Designing a minibinder for a Nocardiaceae AraC effector-binding domain

The target is an AraC effector-binding domain-containing protein from Nocardiaceae, possibly just one domain of it. The site is a mostly helical surface with a neighboring strand and loop.

Target sequence: MDFEIVTLEESLVAGLTVPLAGREVAARDLDLVNFTWDRYLAREKNVPRVAAYIGQNDHAVAVLGYEVSSMDEMDAGDVVTRVPRGRYAKFVVSDKPYDLLRTAWAQVRKAESAGTITRSHAAEIERYTGPTSVEVYVSLD

The starting 80-residue minibinder: NLLSGMILRQAFAEGAYIMYLLVYGLPPGSPDGEEFYDEVVNEIYAIKEKVKDPEEKLRKLRKIRERVEKYLEEVRRRNQ

Computed backbone of the complex, before any changes:
Amino acid sequence: MDFEIVTLEESLVAGLTVPLAGREVAARDLDLVNFTWDRYLAREKNVPRVAAYIGQNDHAVAVLGYEVSSMDEMDAGDVVTRVPRGRYAKFVVSDKPYDLLRTAWAQVRKAESAGTITRSHAAEIERYTGPTSVEVYVSLD
Amino acid sequence: NLLSGMILRQAFAEGAYIMYLLVYGLPPGSPDGEEFYDEVVNEIYAIKEKVKDPEEKLRKLRKIRERVEKYLEEVRRRNQ
Repeated sequence: MDFEIVTLEESLVAGLTVPLAGREVAARDLDLVNFTWDRYLAREKNVPRVAAYIGQNDHAVAVLGYEVSSMDEMDAGDVVTRVPRGRYAKFVVSDKPYDLLRTAWAQVRKAESAGTITRSHAAEIERYTGPTSVEVYVSLD
Repeated sequence: NLLSGMILRQAFAEGAYIMYLLVYGLPPGSPDGEEFYDEVVNEIYAIKEKVKDPEEKLRKLRKIRERVEKYLEEVRRRNQ
């Protein structure tokens, strides 16, 4: 089994923003995210990296950064978004750093096309657990 | 050091900006645009992996940015 169903509490993610072309993460979006992560990593924050993908009307926005307990914890110039409480499908992935997201989102797409999950598209989260490992959470109905 | 770190941050900002130009500047479904995208993206990945000197990294990325900007200007002109 490539995923696990989990319940997440509401959280706040602060960081840099990346606007996406549509509601779903496309292959070119992942290149932009990879290079934006390089810009973020040059800041050398000493906390785990987290990305939150939050849907807008016709497109999603990614926030690449870190979890915070309140807006007082965020660095000047960063934005913050709320990740909703709810049920998520969790995918645990390892790969070379620039391939991590492509591999992870391919597994999400495979599960969705197989009908084993139905995504609400309310939120998606990437939690980096190491230089070659990431957990991707996609919100469910 | 501080200066070297500032130059490296500029190089990373250039890389991200180039990607923004490619993702939002190229018309969808353009055959020569797809090839150009792949060439530039692979070149940026190679620079990030193999070029260690921050100043050389920044110099190379700025050359790529100039090439991308010229290409996008040409594309915009053709589509008017």

Every structure and binding effect here is computed rather than measured. Each variant is made from, and compared with, the best design so far, called the template.

E34W+Y37Q is predicted to impair binding. Binder Glu34 forms a salt bridge with target Arg28, while binder Tyr37 lies against that arginine and hydrogen bonds to target Asp31. The variant cannot be placed reliably, perhaps because it loses both the charge and the ring that meet the arginine.

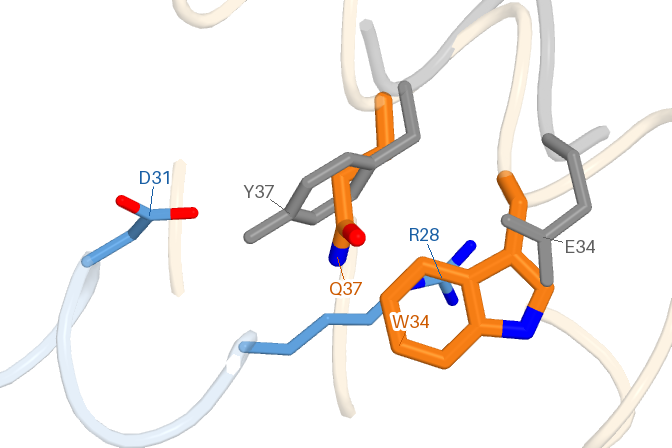
E34W+Y37Q overlaid on the template's pose near target Arg28 and Asp31, with old side chains gray, new ones orange and target residues blue. The close-ups each come from a single predicted structure, whose polar contacts are dashed; a bond that most other predictions lack is treated as absent in the text.

I44Y is predicted to bind far more tightly. Binder Ile44 touches only target Phe35; tyrosine keeps that contact and also reaches target Asp38 with a hydrogen bond. This seems to outweigh binder Tyr45 losing its hydrogen bonds to target Asp31 and Asn34. The variant becomes the template.

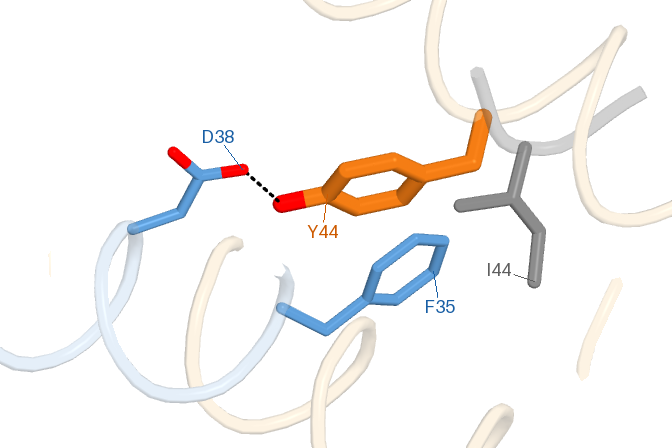
I44Y beside target Phe35 and Asp38.

F12K is computed to be strongly unfavorable. Binder Phe12 covers target Asp38, Arg39 and Ala42, and with lysine no dependable binding mode emerges. A flexible cation probably replaces the broad ring poorly, especially next to an arginine.

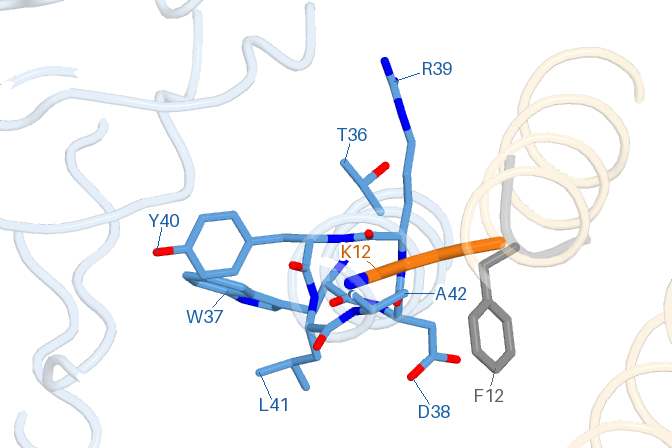
F12K overlaid on the template's pose near target Asp38, Arg39 and Ala42.

G33D+Y44M is predicted to improve binding, and both mutations carry forward. Binder Met44 stays against target Phe35 but gives up target Asp38, while binder Tyr45 regains its hydrogen bond to target Asp31. Flexible methionine may let its neighbor settle. Binder position 33 makes no lasting contact either way, though its contribution cannot be separated.

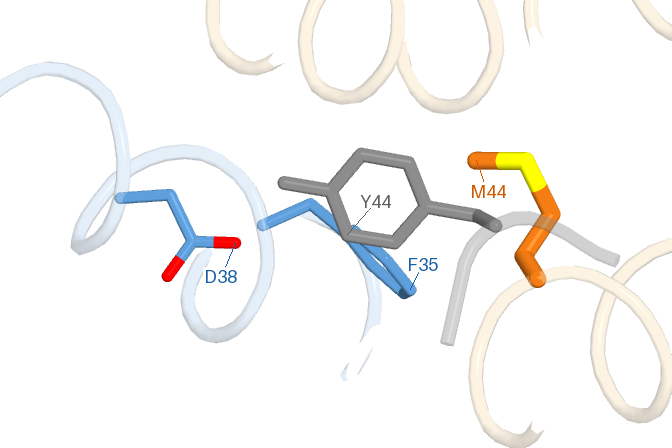
Y44M beside target Phe35 and Asp38.

F12Q+E34A is predicted to be very damaging. It removes the binder's Phe12 ring along with Glu34, which in this template only grazes target Arg28. The resulting pose is uncertain; the ring is the likelier cause, given its broader contacts.

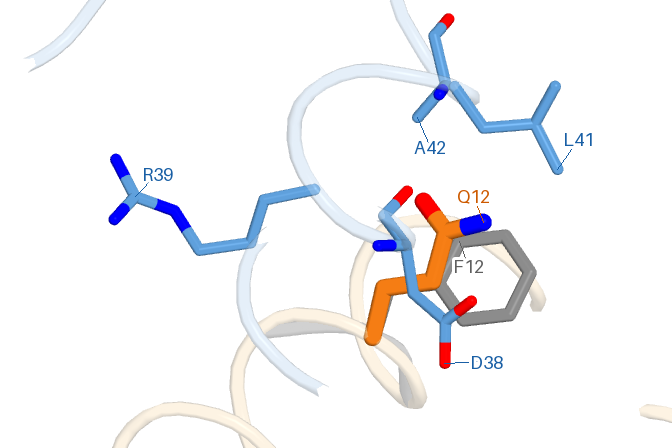
F12Q overlaid on the template's pose near target Asp38, Arg39 and Ala42.

With M44Y+Y45S, the design is predicted to bind far more weakly. Binder Tyr45 hydrogen bonds to target Asp31 and Asn34 and nestles against target Phe35 and Tyr98. Serine is too short to span these, which may explain the lack of a clear pose, since tyrosine at binder position 44 was accommodated earlier.

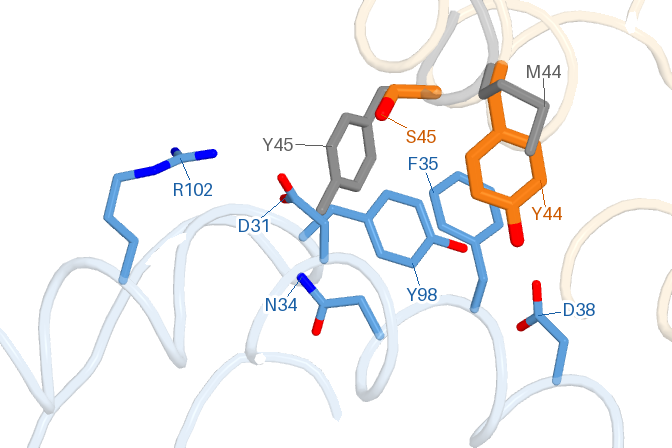
M44Y+Y45S overlaid on the template's pose near target Asp31, Asn34, Phe35 and Tyr98.

G5K is predicted to be tolerated, with no real gain. Binder Gly5 has no stable contact, whereas lysine forms a salt bridge with target Glu44. Ion pairs at an interface's edge often add little because water competes for them. The template keeps glycine.

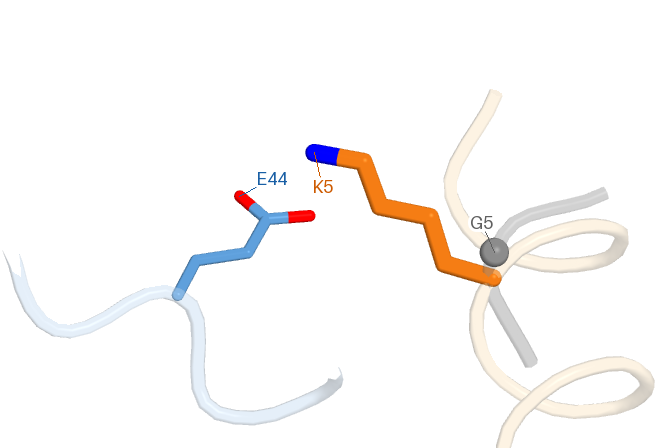
G5K beside target Glu44.

E34H+Y37N is predicted to impair binding severely. No trustworthy pose remains. At binder position 37, asparagine probably cannot reproduce tyrosine's reach across target Arg28 and Asp31, and histidine also removes a negative charge near the arginine.

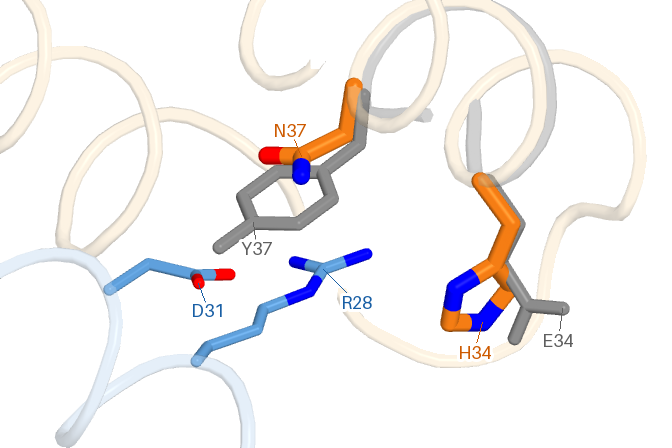
E34H+Y37N overlaid on the template's pose near target Arg28 and Asp31.

K48R is computed to be about neutral and is not kept. Both binder side chains rest against target Phe35 and Tyr98 and pair with target Asp38, suggesting that either long, positively tipped residue serves.

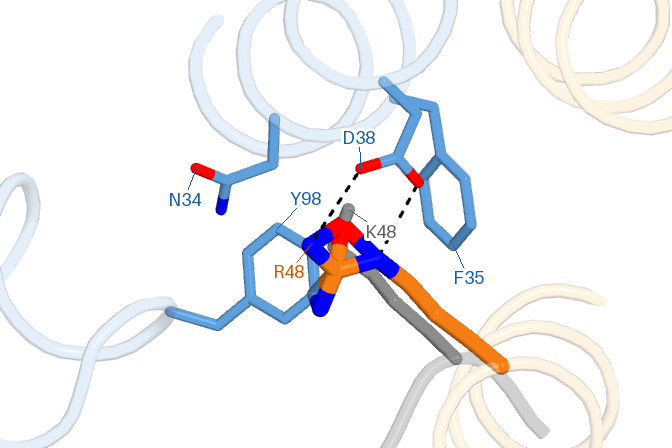
K48R among target Phe35, Asp38 and Tyr98.

R9W+V41K is predicted to bind more weakly. Binder Trp9 touches target Ala42 as arginine did, binder Lys41 meets target Asp31 more fully than valine, and binder Tyr20 gains contact with target Leu32. These contacts do not explain the decline.

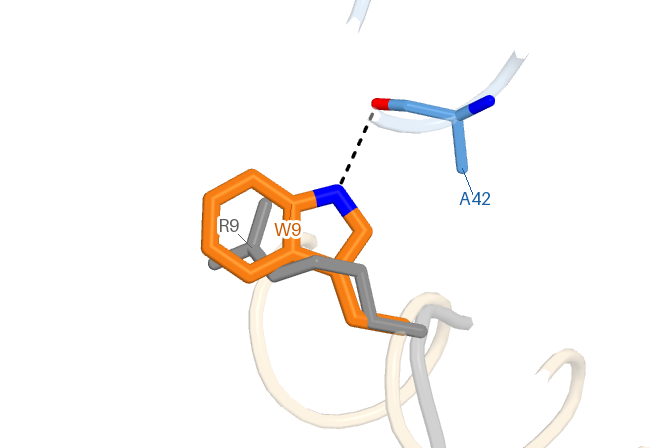
R9W beside target Ala42.

M19K+Y24Q is computed to be highly unfavorable. Binder Met19 sits among target Asp31, Leu32 and Phe35, and binder Tyr24 hydrogen bonds to the target backbone at Pro19 and Leu20. The variant has no convincing placement, plausibly because a charge enters a largely greasy patch while glutamine falls short of the backbone.

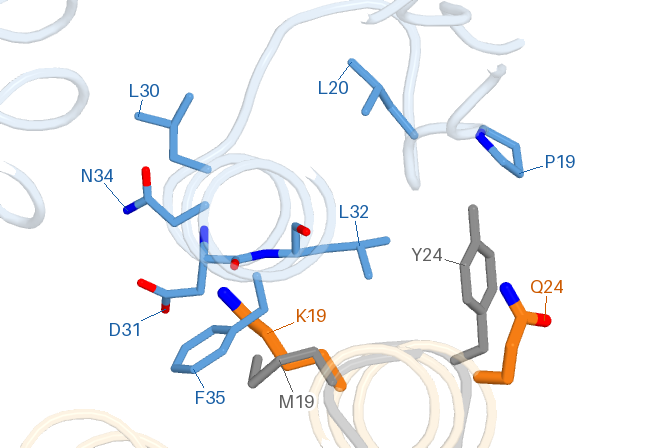
M19K+Y24Q overlaid on the template's pose near target Pro19, Leu20, Leu32 and Phe35.

M44F+Y45Q is predicted to be severely damaging. Both original binder residues touch target Phe35, and the variant's position is unresolved. Glutamine can hydrogen bond but lacks tyrosine's aromatic face, and once again a ring at binder position 44 apparently cannot compensate.

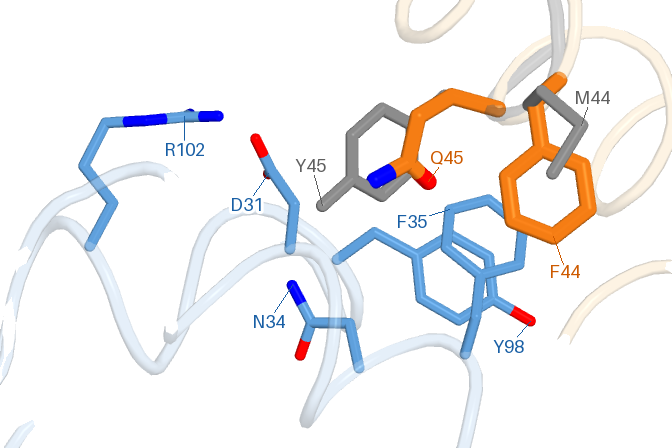
M44F+Y45Q overlaid on the template's pose near target Asp31, Phe35 and Tyr98.

R9I+M19F is predicted to bind much more weakly. Binder Ile9 only brushes target Ala42, where arginine made fuller contact, while binder Phe19 retains methionine's target partners, Asp31, Leu32 and Phe35. The rigid ring may fit less well, but the contacts alone do not account for so large a loss.

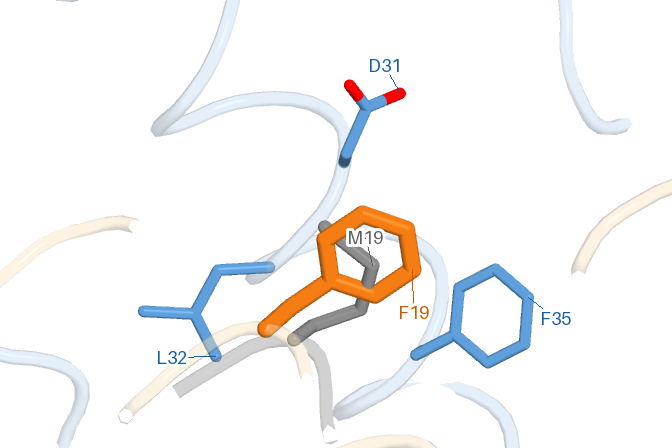
M19F among target Asp31, Leu32 and Phe35.

F12Q+A13L is computed to be unfavorable. Of phenylalanine's partners, binder Gln12 keeps only target Asp38. Binder Leu13 leans on target Arg39, which alanine scarcely reached, but that seemingly does not make up for the ring.

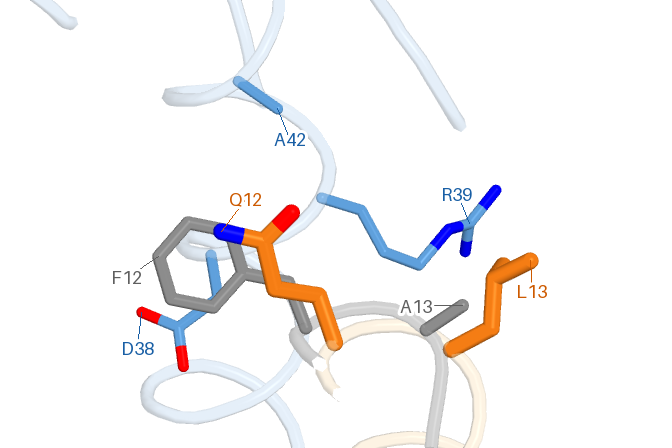
F12Q+A13L beside target Asp38, Arg39 and Ala42.

A16V+Y20F is predicted to be advantageous and becomes the template. Binder Val16 keeps alanine's contact with target Arg39 and adds target Thr36, probably filling a small gap. Binder Phe20 skims target Leu32, as tyrosine did, and now target Pro19. Elsewhere, binder Tyr24 and Tyr45 gain packing against target Ala21 and Asn34, respectively. Either mutation could supply the benefit.

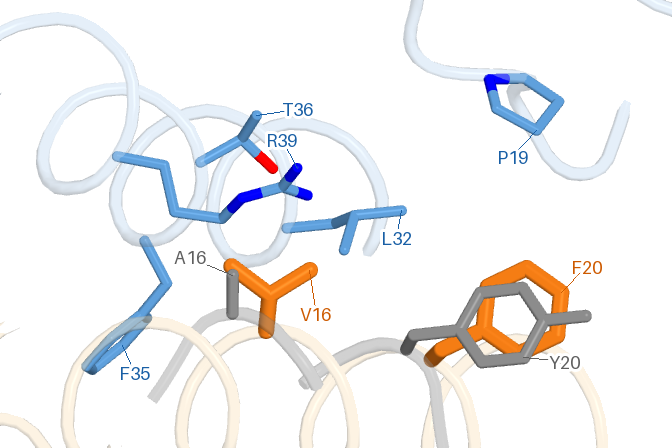
A16V+Y20F near target Pro19, Leu32, Thr36 and Arg39.

G15K is predicted to impair binding greatly. Binder Gly15 lies just within reach of target Phe35, and the lysine variant finds no reliable pose. Glycine's lack of a side chain likely leaves room for the target's ring.

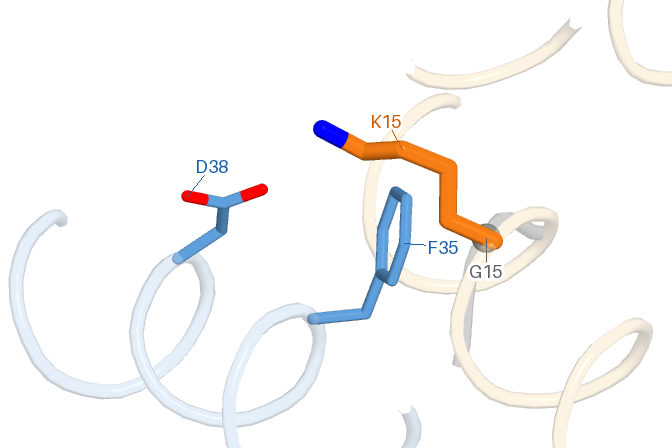
G15K overlaid on the template's pose near target Phe35 and Asp38.

V16E+E34D is predicted to be damaging. Yet binder Glu16 hydrogen bonds to target Thr36 and pairs with target Arg39, both of which valine simply touched, and binder Asp34 preserves the salt bridge to target Arg28. Stripping water from the new glutamate may cost more than its bonds return.

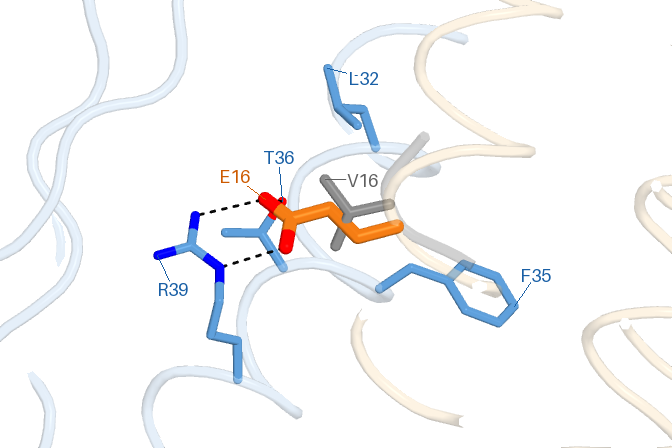
V16E beside target Thr36 and Arg39.

With F12I+M19A, the design is predicted to bind more weakly. The pose shifts: binder Ile12 has no persistent contact, and binder Ala19 meets target Tyr98 instead of Asp31, Leu32 and Phe35. The larger original side chains presumably hold the first helix in register.

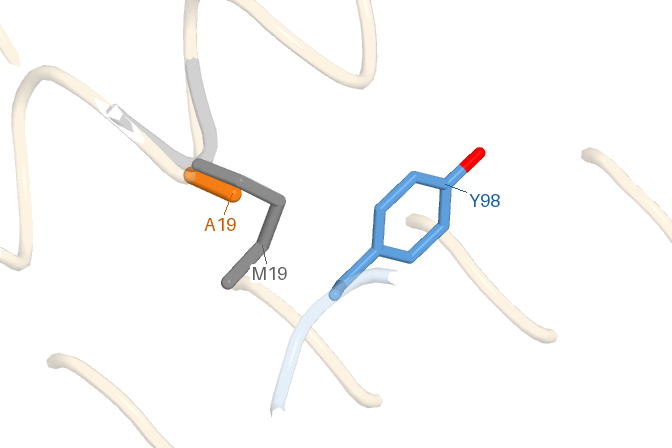
M19A near target Tyr98, with the old binder overlaid on the new pose.

The best design overall carries A16V+Y20F+G33D+I44M. It is predicted to bind far more tightly than the start, with a confidently modelled interface.

Its sequence: NLLSGMILRQAFAEGVYIMFLLVYGLPPGSPDDEEFYDEVVNEMYAIKEKVKDPEEKLRKLRKIRERVEKYLEEVRRRNQ

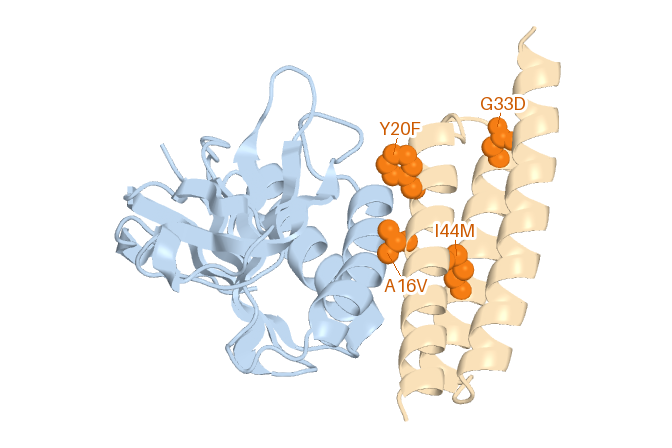
The final complex, with the target pale blue, the binder pale orange and side chains that differ from the start as orange spheres.

The predictions favor a binder that surrounds target Phe35 with nonpolar surface. On the binder, that means flexible methionines at 19 and 44, tyrosine at 45 for both packing and hydrogen bonds, and room left by Gly15. Lysine or arginine at binder position 48 joins this cluster and pairs with target Asp38.

On one side, they favor the binder's aromatic Phe12 and small, nonpolar Val16 against target Arg39. On the other, binder Tyr24 reaches the target backbone, while binder Glu34 and Tyr37 engage target Arg28. Many of these preferences rest on paired mutations and remain inferences.

The predictions argue against lysine at binder positions 12, 15 and 19, glutamate at 16, and trading the interface rings for smaller side chains. An added salt bridge does not by itself mean tighter predicted binding.